# An antibody Fv against a HicB family antitoxin, swap by swap

The starting design was an antibody Fv modelled against a type II toxin-antitoxin system HicB family antitoxin from Methanosarcinaceae.

Target sequence: MVREFTVVIEQDEDGIYVASVPELEGCHTQAETLDELNVRVREAIELYLDVMSEEDNEKHLDFIGIQKVRVGV

Starting design: VH: QVQLQESGPGLVKPSETLSLTCTVSGGSGRVAAWSWIRQPPGKGLEWIGYIFVSGRIQYNPSLKSRVTISVDTAKNQFSLNLNSVTAADTAVYYCARLTSLEKDGDYSRSGLLVWGQGTPVTVSS VL: DIVMTQSPLSLPVTPGEPASMSCRSSQSLRYIFGNSPLDWYLQKPGQSPQLLIYLASSLLSGVSDRFSGSGSGTNFTLKISRVEAEDVGVYYCMQNRNTPWTFGPGTKVDIK

Co-folded model of the target and the binder:
């Protein structure tokens, strides 16, 4: 069975790629290339699901989108 | 809760293939990933590689040309094959469960949490 | 490859006293979302290694709070606040920031 997860990819000031998985709180990884990042994020997800509690596994939200919101501070 | 046990021949002749199996038992959940590690007599630990049940594998480059790691999910078994062995491959071989550990809401890619007891392998004529 | 070094390689200790050992990496182990991917393992005589500390400073559940880990970047420390006889063995640090995963050479802790 194949499950699908949303992955948000960002890049820091040093050019390091960073991936986070919104459906899996605390699941993230980093790499110096996007190809390596894709490998590492799949591994991070698989390891996360290995230790995931039954309560967390019952949560389900449908992905709709991501947007940037500007706020004066 | 999860238990690991290495098995295989304790003696292998030079130039032949070392073949080891790690059997997983106990525990209520599936194990997503495993690693092989070895320790030459009186020396430190060397990471050999890891494998995910999904089939993703990484090897130590020092061994990559000679090593194959595989998984049989139906049998809950992991295998290590190391070709063309020499005396330098004499070591205790460990399998270990790779797991993610939580700290302050973050999950890391650490740790070799559960280790087998280790199986000594001697390469000798 | 990230090279790990440890100091001292041999650490004779007296029960009841504190002990400290260090681990250094040839490259930064900094991780943008948290703590450094640096583990500490203890291998007691005749046994398999066992995980003590992960993410540089997190104690594994069931490990005595006499153990503590600290550090970031390239310099890491394991401390034992009061050494006990069962603490004898070799302490290895390991990085899992990059493959190949690499261990330090170990610090052998023995009773004087």
């Amino acid at each position: 069975m194949v499950r699908e997860f949303t992955v948000v990819i960002e890049q820091d000031e040093d050019g390091i790629y960073v991936a986070s998985v919104p459906e899996l709180e605390g699941c993230h990884t980093q790499a110096e290339t996007l190809d390596e990042l894709n490998v590492r994020v799949r591994e991070a997800i698989e390891l996360y699901l290995d230790v995931m509690s039954e309560e967390d596994n019952e949560k389900h939200l449908d992905f709709i989108g991501i947007q940037k919101v500007r706020v004066g501070v | 809760q999860v238990q690991l046990q290495e098995s295989g021949p304790g003696l292998v002749k030079p130039s032949e293939t070392l073949s080891l199996t790690c059997t997983v038992s106990g525990g209520s959940g599936r194990v997503a990933a495993w690693s092989w590690i070895r320790q030459p007599p009186g020396k430190g630990l060397e990471w050999i590689g890891y494998i995910f049940v999904s089939g993703r594998i990484q090897y130590n480059p020092s061994l990559k040309s000679r090593v194959t790691i595989s998984v049989d999910t139906a049998k809950n078994q992991f295998s290590l094959n190391l070709n063309s062995v020499t005396a330098a491959d004499t070591a205790v071989y460990y399998c270990a469960r790779l797991t993610s550990l939580e700290k302050d809401g973050d999950y890391s890619r650490s740790g070799l949490l559960v280790w087998g007891q280790g199986t000594p392998v001697t390469v000798s004529s | 490859d990230i090279v790990m070094t440890q100091s001292p390689l041999s650490l004779p200790v007296t029960p009841g006293e504190p002990a400290s050992m260090s681990c250094r990496s040839s490259q930064s182990l900094r991780y943008i979302f948290g703590n450094s991917p640096l583990d500490w393992y203890l291998q007691k005589p005749g046994q398999s290694p066992q995980l003590l500390i992960y993410l540089a400073s997190s104690l594994l559940s069931g490990v005595s709070d006499r153990f503590s880990g600290s550090g970031s970047g390239t310099n890491f420390t394991l401390k034992i606040s009061r050494v006990e006889a069962e603490d004898v063995g070799v302490y290895y640090c390991m990085q899992n920031r990059n493959t190949p995963w690499t261990f330090g050479p170990g610090t052998k802790v023995d009773i004087k």

Residues are numbered sequentially along each chain, not by an antibody scheme. The heavy chain lay along a target helix bearing Glu43, Glu46, Leu47 and Asp50, and its CDR-H3 loop also reached target Gly26 and His28. The light chain covered the target strand from His28 to Gln30 and hydrogen-bonded to target Arg40.

Every structure and binding verdict here is a computed prediction, not a measurement. Each trial made swaps in the best design so far, called the reference, and was compared with it.

## 1. Heavy tyrosine 50 to leucine

The predicted verdict on swapping heavy tyrosine 50 to leucine was detrimental. In CDR-H2, the tyrosine had rested against target Glu43 and hydrogen-bonded to it. Leucine has neither the ring nor the hydroxyl, which may explain the decline, although the variant could not be placed reliably on the target.

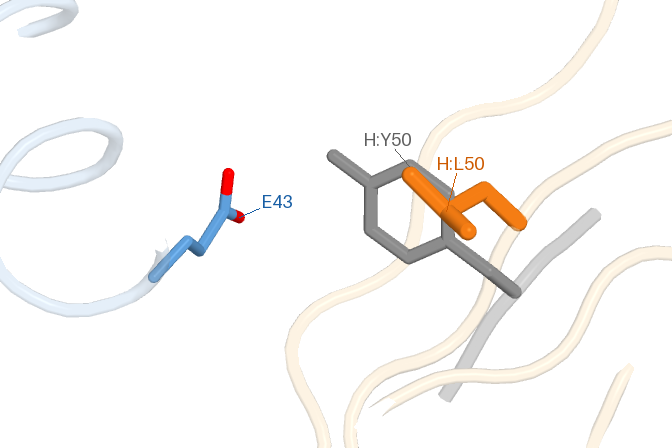
Heavy tyrosine 50 to leucine beside target Glu43, with the old side chain gray, the new one orange and the target blue. Only one of the repeated predictions is pictured each time, with dashes for its possible hydrogen bonds; the text follows the consensus of the predictions, so the two can differ.

## 2. Heavy tyrosine 50 and arginine 97

Changing heavy tyrosine 50 to tryptophan and heavy arginine 97 to tyrosine was expected to give far weaker binding than the reference. The original residues had supplied a hydrogen bond to target Glu43 and a salt bridge to target Asp50, respectively. No dependable pose emerged. Disturbing the partners of both acids was plausibly costly, but the effects could not be separated.

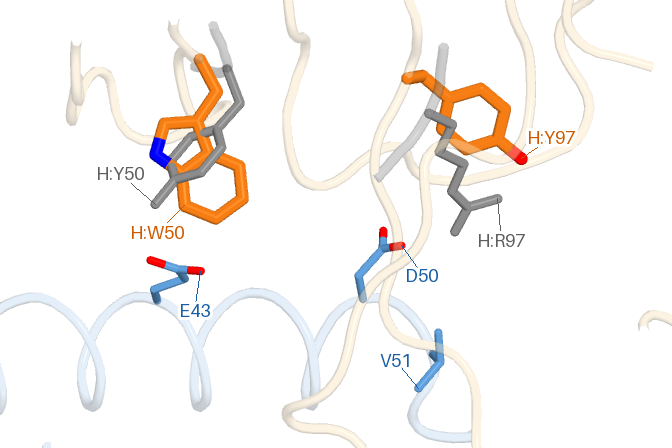
Heavy tyrosine 50 to tryptophan and heavy arginine 97 to tyrosine, with target Glu43, Asp50 and Val51.

## 3. Heavy alanine 32 and phenylalanine 52

Judged against the reference, heavy alanine 32 to asparagine with heavy phenylalanine 52 to tyrosine diminished predicted binding. The alanine had sat against target Asp50, bonding through its backbone, while the phenylalanine lay across target Glu43, Glu46 and Leu47. Both swaps added bulk and polarity where space may have been tight, but the variant's placement was too uncertain to confirm this.

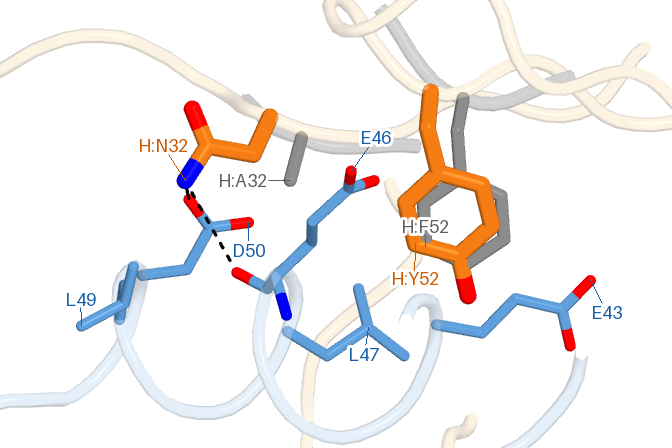
Heavy phenylalanine 52 to tyrosine and heavy alanine 32 to asparagine, with target Glu43, Glu46, Leu47 and Asp50.

## 4. Heavy arginine 56 to serine

The variant changing heavy arginine 56 to serine was predicted to bind better, and it became the reference. The CDR-H2 arginine had leaned on target Val39 and Glu43, but its positive charge lay near target Arg42. Serine stayed against Glu43 and added a hydrogen bond to it. The gain probably came from that bond, relief of charge repulsion, or both.

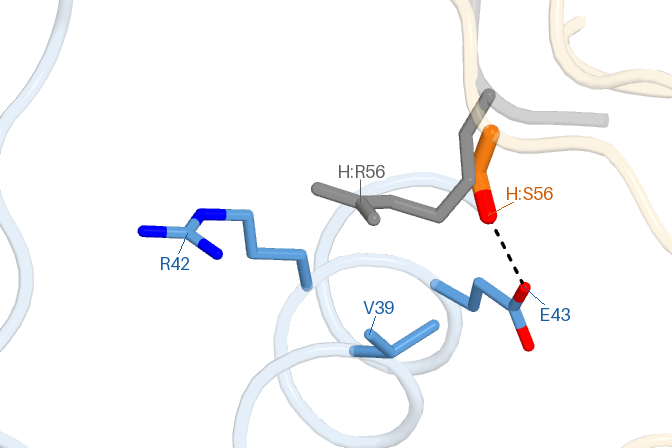
Heavy arginine 56 to serine, with target Val39, Arg42 and Glu43.

## 5. Heavy leucine 98 and light phenylalanine 33

With heavy leucine 98 changed to valine and light phenylalanine 33 to histidine, the modelled interaction roughly matched that of the reference, so neither swap was kept. Valine settled against target Leu47, which leucine had only grazed in the reference. Histidine made less contact with target His28 than phenylalanine had. These small shifts may have cancelled, or neither mattered much.

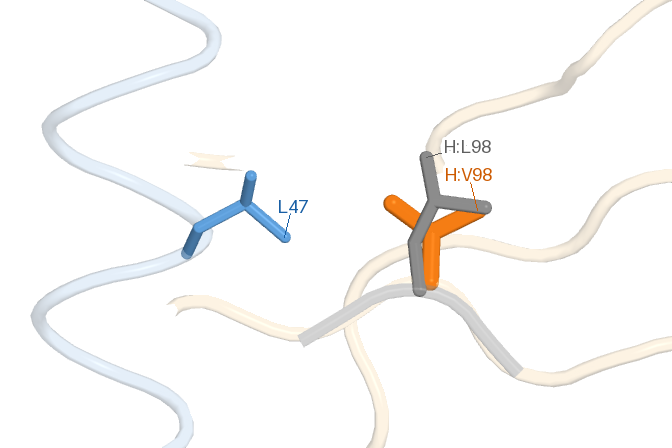
Heavy leucine 98 to valine, with target Leu47.

## 6. Heavy tyrosine 107 to asparagine

For heavy tyrosine 107 to asparagine, predicted binding was down. This CDR-H3 tyrosine had contacted target Gly26, Tyr48 and Val51, with a backbone-to-backbone hydrogen bond to Gly26. Asparagine retained only the Tyr48 contact, and the salt bridge from heavy Arg109 to target Glu43 also disappeared. The large ring may therefore have helped position the loop.

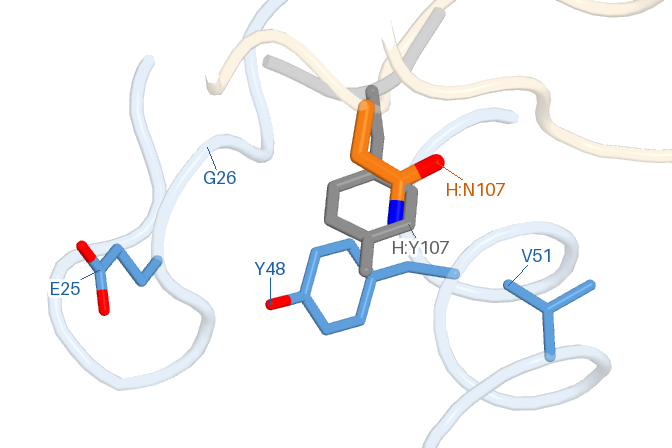
Heavy tyrosine 107 to asparagine, with target Glu25, Gly26, Tyr48 and Val51.

## 7. Heavy positions 54 and 100, light positions 33 and 98

This trial changed heavy serine 54 to glycine, heavy serine 100 to leucine, light phenylalanine 33 to glycine and light asparagine 98 to threonine. The computed effect was inconsequential, and the reference stood.

Heavy Leu100 reached beyond target Leu47 to Tyr48 and Val51, and heavy Gly54 held target Glu46 through its backbone. Both new light residues lacked steady target contact, while target Arg40 traded a hydrogen bond with light Arg97 for one with heavy Tyr50. Gains plausibly offset losses.

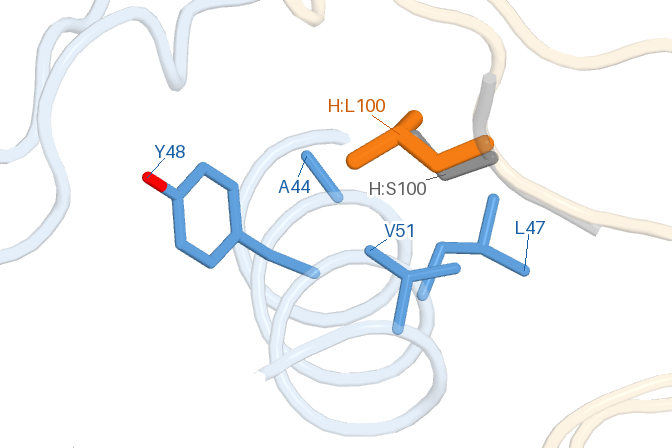
Heavy serine 100 to leucine, with target Ala44, Leu47, Tyr48 and Val51.

## 8. Heavy positions 30, 106 and 109, light position 97

The swaps were heavy arginine 30 to histidine, heavy aspartate 106 to glutamate, heavy arginine 109 to tyrosine and light arginine 97 to tyrosine. The variant was expected to bind more strongly than the reference, and all four were carried forward.

Heavy Tyr109 replaced a salt bridge to target Glu43 with a hydrogen bond, stayed against Leu47 and removed a positive charge near target Arg40. The longer heavy Glu106 hydrogen-bonded to target His28, which aspartate had only brushed. Light Tyr97 kept the backbone bond to target Arg40 and added a bond to target Gln30, while heavy His30 remained peripheral. Better reach and less repulsion may both have helped, but no swap could be credited alone.

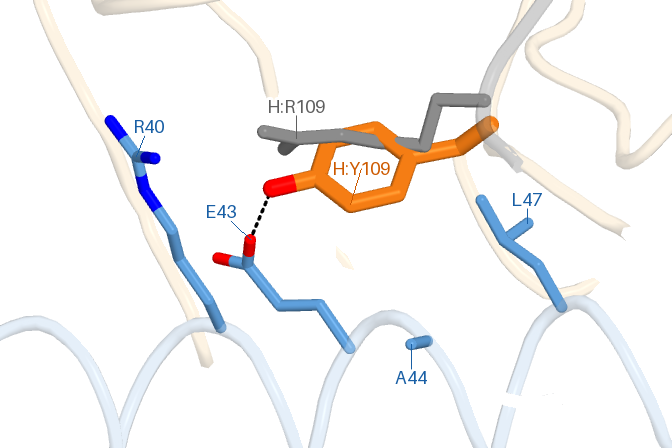
Heavy arginine 109 to tyrosine, with target Arg40, Glu43, Ala44 and Leu47.

## 9. Heavy tryptophan 34 and serine 54

Against the reference, heavy tryptophan 34 to isoleucine with heavy serine 54 to glycine improved predicted binding, and both were kept. Neither residue at heavy position 34 steadily touched the target, and glycine replaced serine's hydrogen bond to target Glu46 with a backbone one. These contacts did not explain the gain. Altered loop seating was possible, but remained a guess.

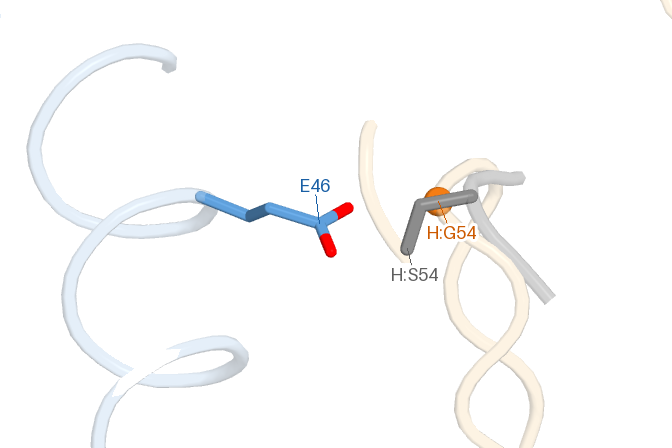
Heavy serine 54 to glycine, with target Glu46.

## 10. Heavy serine 100 and light asparagine 98

The variant changing heavy serine 100 to aspartate and light asparagine 98 to serine was predicted to bind worse. Aspartate stayed against target Leu47 and gained a hydrogen bond to the backbone of target Tyr48, but brought charge into a largely hydrophobic patch. The shorter light Ser98 lost the hydrogen bond to target Arg40. Either change could have outweighed the new bond.

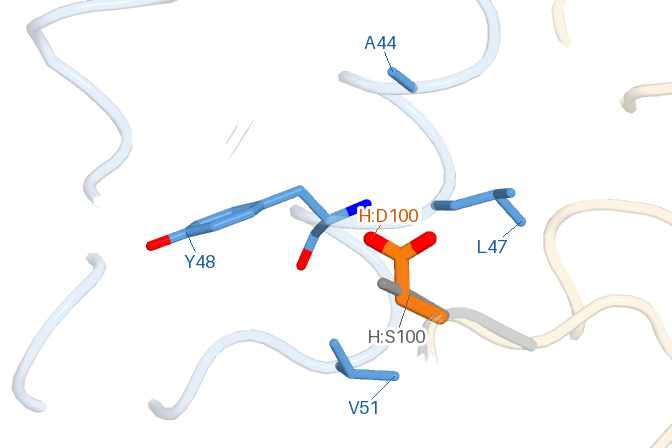
Heavy serine 100 to aspartate, with target Ala44, Leu47, Tyr48 and Val51.

## 11. Heavy positions 105 and 108, light positions 30 and 97

With heavy glycine 105 changed to valine, heavy serine 108 to glutamine, light arginine 30 to tyrosine and light tyrosine 97 to valine, the modelled interaction was weaker than the reference's.

Both light positions kept their backbone hydrogen bonds. In CDR-H3, heavy Gln108 and Glu106 no longer bonded to target His28, and heavy Tyr107 lost its hold on target Gly26 and Tyr48. This suggested a shifted loop, perhaps because valine cannot adopt all of glycine's backbone shapes, though that swap was never tried alone.

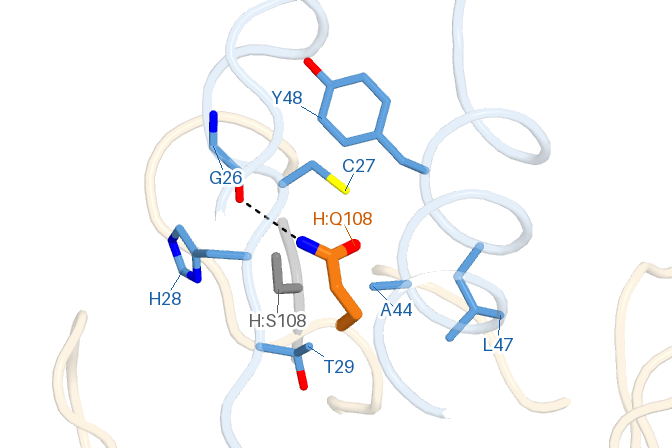
Heavy serine 108 to glutamine, with target residues including Gly26, His28, Ala44 and Tyr48.

## 12. Heavy serine 108 to glutamine

For heavy serine 108 to glutamine alone, predicted binding was flat, and the reference stood. Serine had hydrogen-bonded to the backbone of target Gly26 and His28. Glutamine made no lasting target contact, while heavy Tyr109 gained one with target Ala44. The serine's bonds thus seemed dispensable, and this swap by itself did not account for the previous trial's decline.

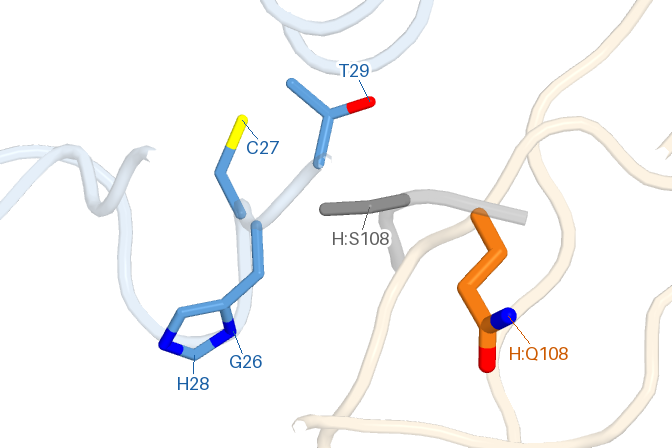
Heavy serine 108 to glutamine, with target Gly26, Cys27, His28 and Thr29.

## 13. Heavy leucine 98 to aspartate

The predicted verdict on heavy leucine 98 to aspartate was severely detrimental. Leucine had rested on target Leu47, and the variant had no trustworthy pose. Valine had been tolerated here in a paired swap, so charge was a likelier problem than size. Aspartate would have to shed water beside a hydrophobic residue on an already acidic helix.

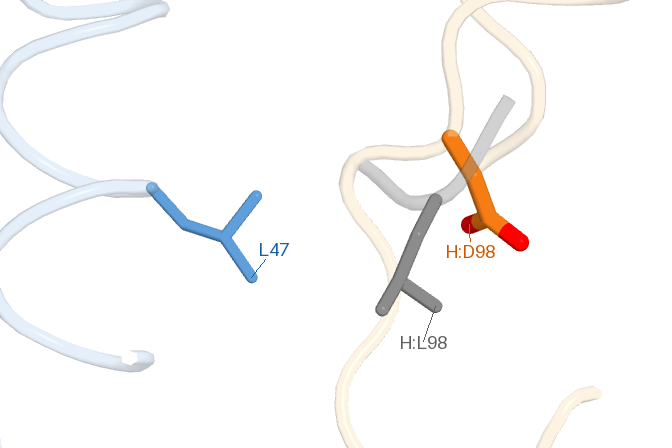
Heavy leucine 98 to aspartate, with target Leu47.

## 14. Light tyrosine 97 to phenylalanine

Changing light tyrosine 97 to phenylalanine was expected to leave binding on par with the reference, and it was not kept. This CDR-L3 position bonded to target Arg40 through its backbone before and after, so the hydroxyl appeared to matter little. Elsewhere, light Arg30 lost its bond to target Gln30 and heavy Tyr107 regained packing against target Gly26.

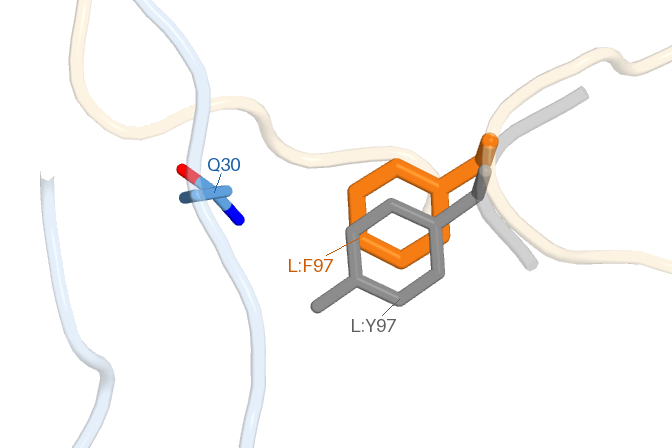
Light tyrosine 97 to phenylalanine, with target Gln30.

## 15. Heavy phenylalanine 52 to asparagine

Judged against the reference, heavy phenylalanine 52 to asparagine greatly diminished predicted binding. The ring had spanned target Glu43, Glu46 and Leu47. A small polar amide probably could not replace that broad nonpolar surface, although the variant gave no reliable structure to inspect.

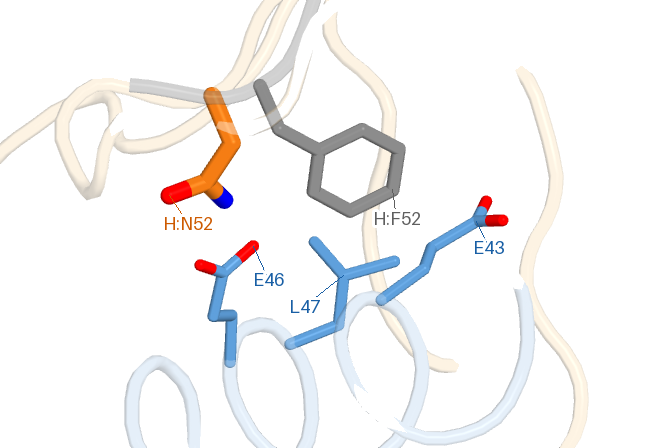
Heavy phenylalanine 52 to asparagine, with target Glu43, Glu46 and Leu47.

## 16. Heavy phenylalanine 52 and serine 108

The variant changing heavy phenylalanine 52 to leucine and heavy serine 108 to asparagine was predicted to bind far worse. Leucine touched target Glu43 and Glu46 but missed Leu47, while asparagine still bonded to target Gly26 and His28. Despite new contacts elsewhere, heavy Ser56 and Tyr107 lost their hydrogen bonds to the target. The missing ring was the likelier cause, though the pairing left that unproven.

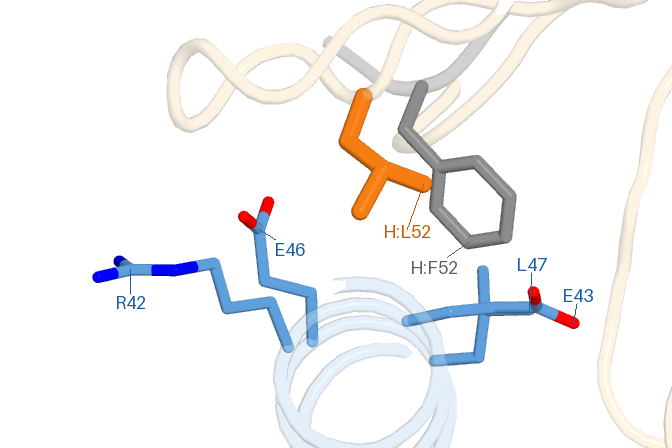
Heavy phenylalanine 52 to leucine, with target Arg42, Glu43, Glu46 and Leu47.

## The final design

The best design overall came from trial 9: VH: QVQLQESGPGLVKPSETLSLTCTVSGGSGHVAAISWIRQPPGKGLEWIGYIFVGGSIQYNPSLKSRVTISVDTAKNQFSLNLNSVTAADTAVYYCARLTSLEKDGEYSYSGLLVWGQGTPVTVSS VL: DIVMTQSPLSLPVTPGEPASMSCRSSQSLRYIFGNSPLDWYLQKPGQSPQLLIYLASSLLSGVSDRFSGSGSGTNFTLKISRVEAEDVGVYYCMQNYNTPWTFGPGTKVDIK

It carried heavy His30, Ile34, Gly54, Ser56, Glu106 and Tyr109, plus light Tyr97. Its predicted binding was far better than the starting design's, and its interface was modelled with moderate confidence.

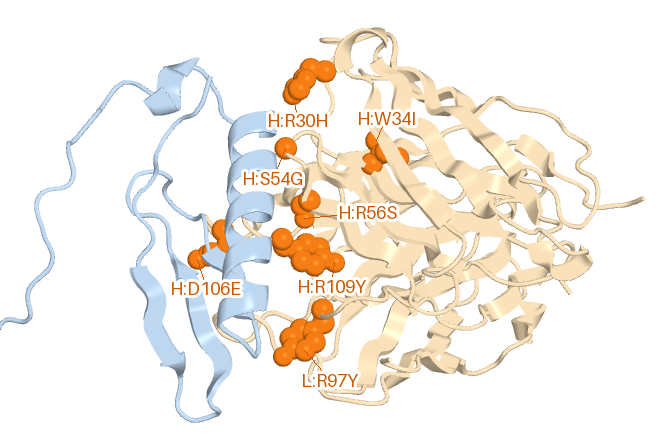
The final complex, with the target pale blue, the binder pale orange and side chains that differ from the start as orange spheres.

## What this target wants

The predictions favored nonpolar cover for target Leu47, with phenylalanine at heavy 52 and leucine or perhaps valine at heavy 98. Around that patch, they favored partners for the target's acids: heavy Tyr50 and Ser56 for Glu43, the backbone of heavy Gly54 for Glu46, and probably heavy Arg97 for Asp50.

They also favored tyrosine at heavy 107, against target Gly26 and Tyr48. Heavy Glu106 and light residues 30 to 33 held the neighboring target strand, and light Asn98 bonded to target Arg40, though none of these was tested alone. Heavy 108 and light 97 each tolerated a substitution.

The predictions argued against putting charge or a small polar group in place of the residues covering target Leu47, and against trading interface tyrosines at heavy 50 and 107 for smaller side chains. Although the helix was acidic, the preferred designs also had neutral residues rather than arginines at heavy 56 and 109, beside target Arg42 and Arg40.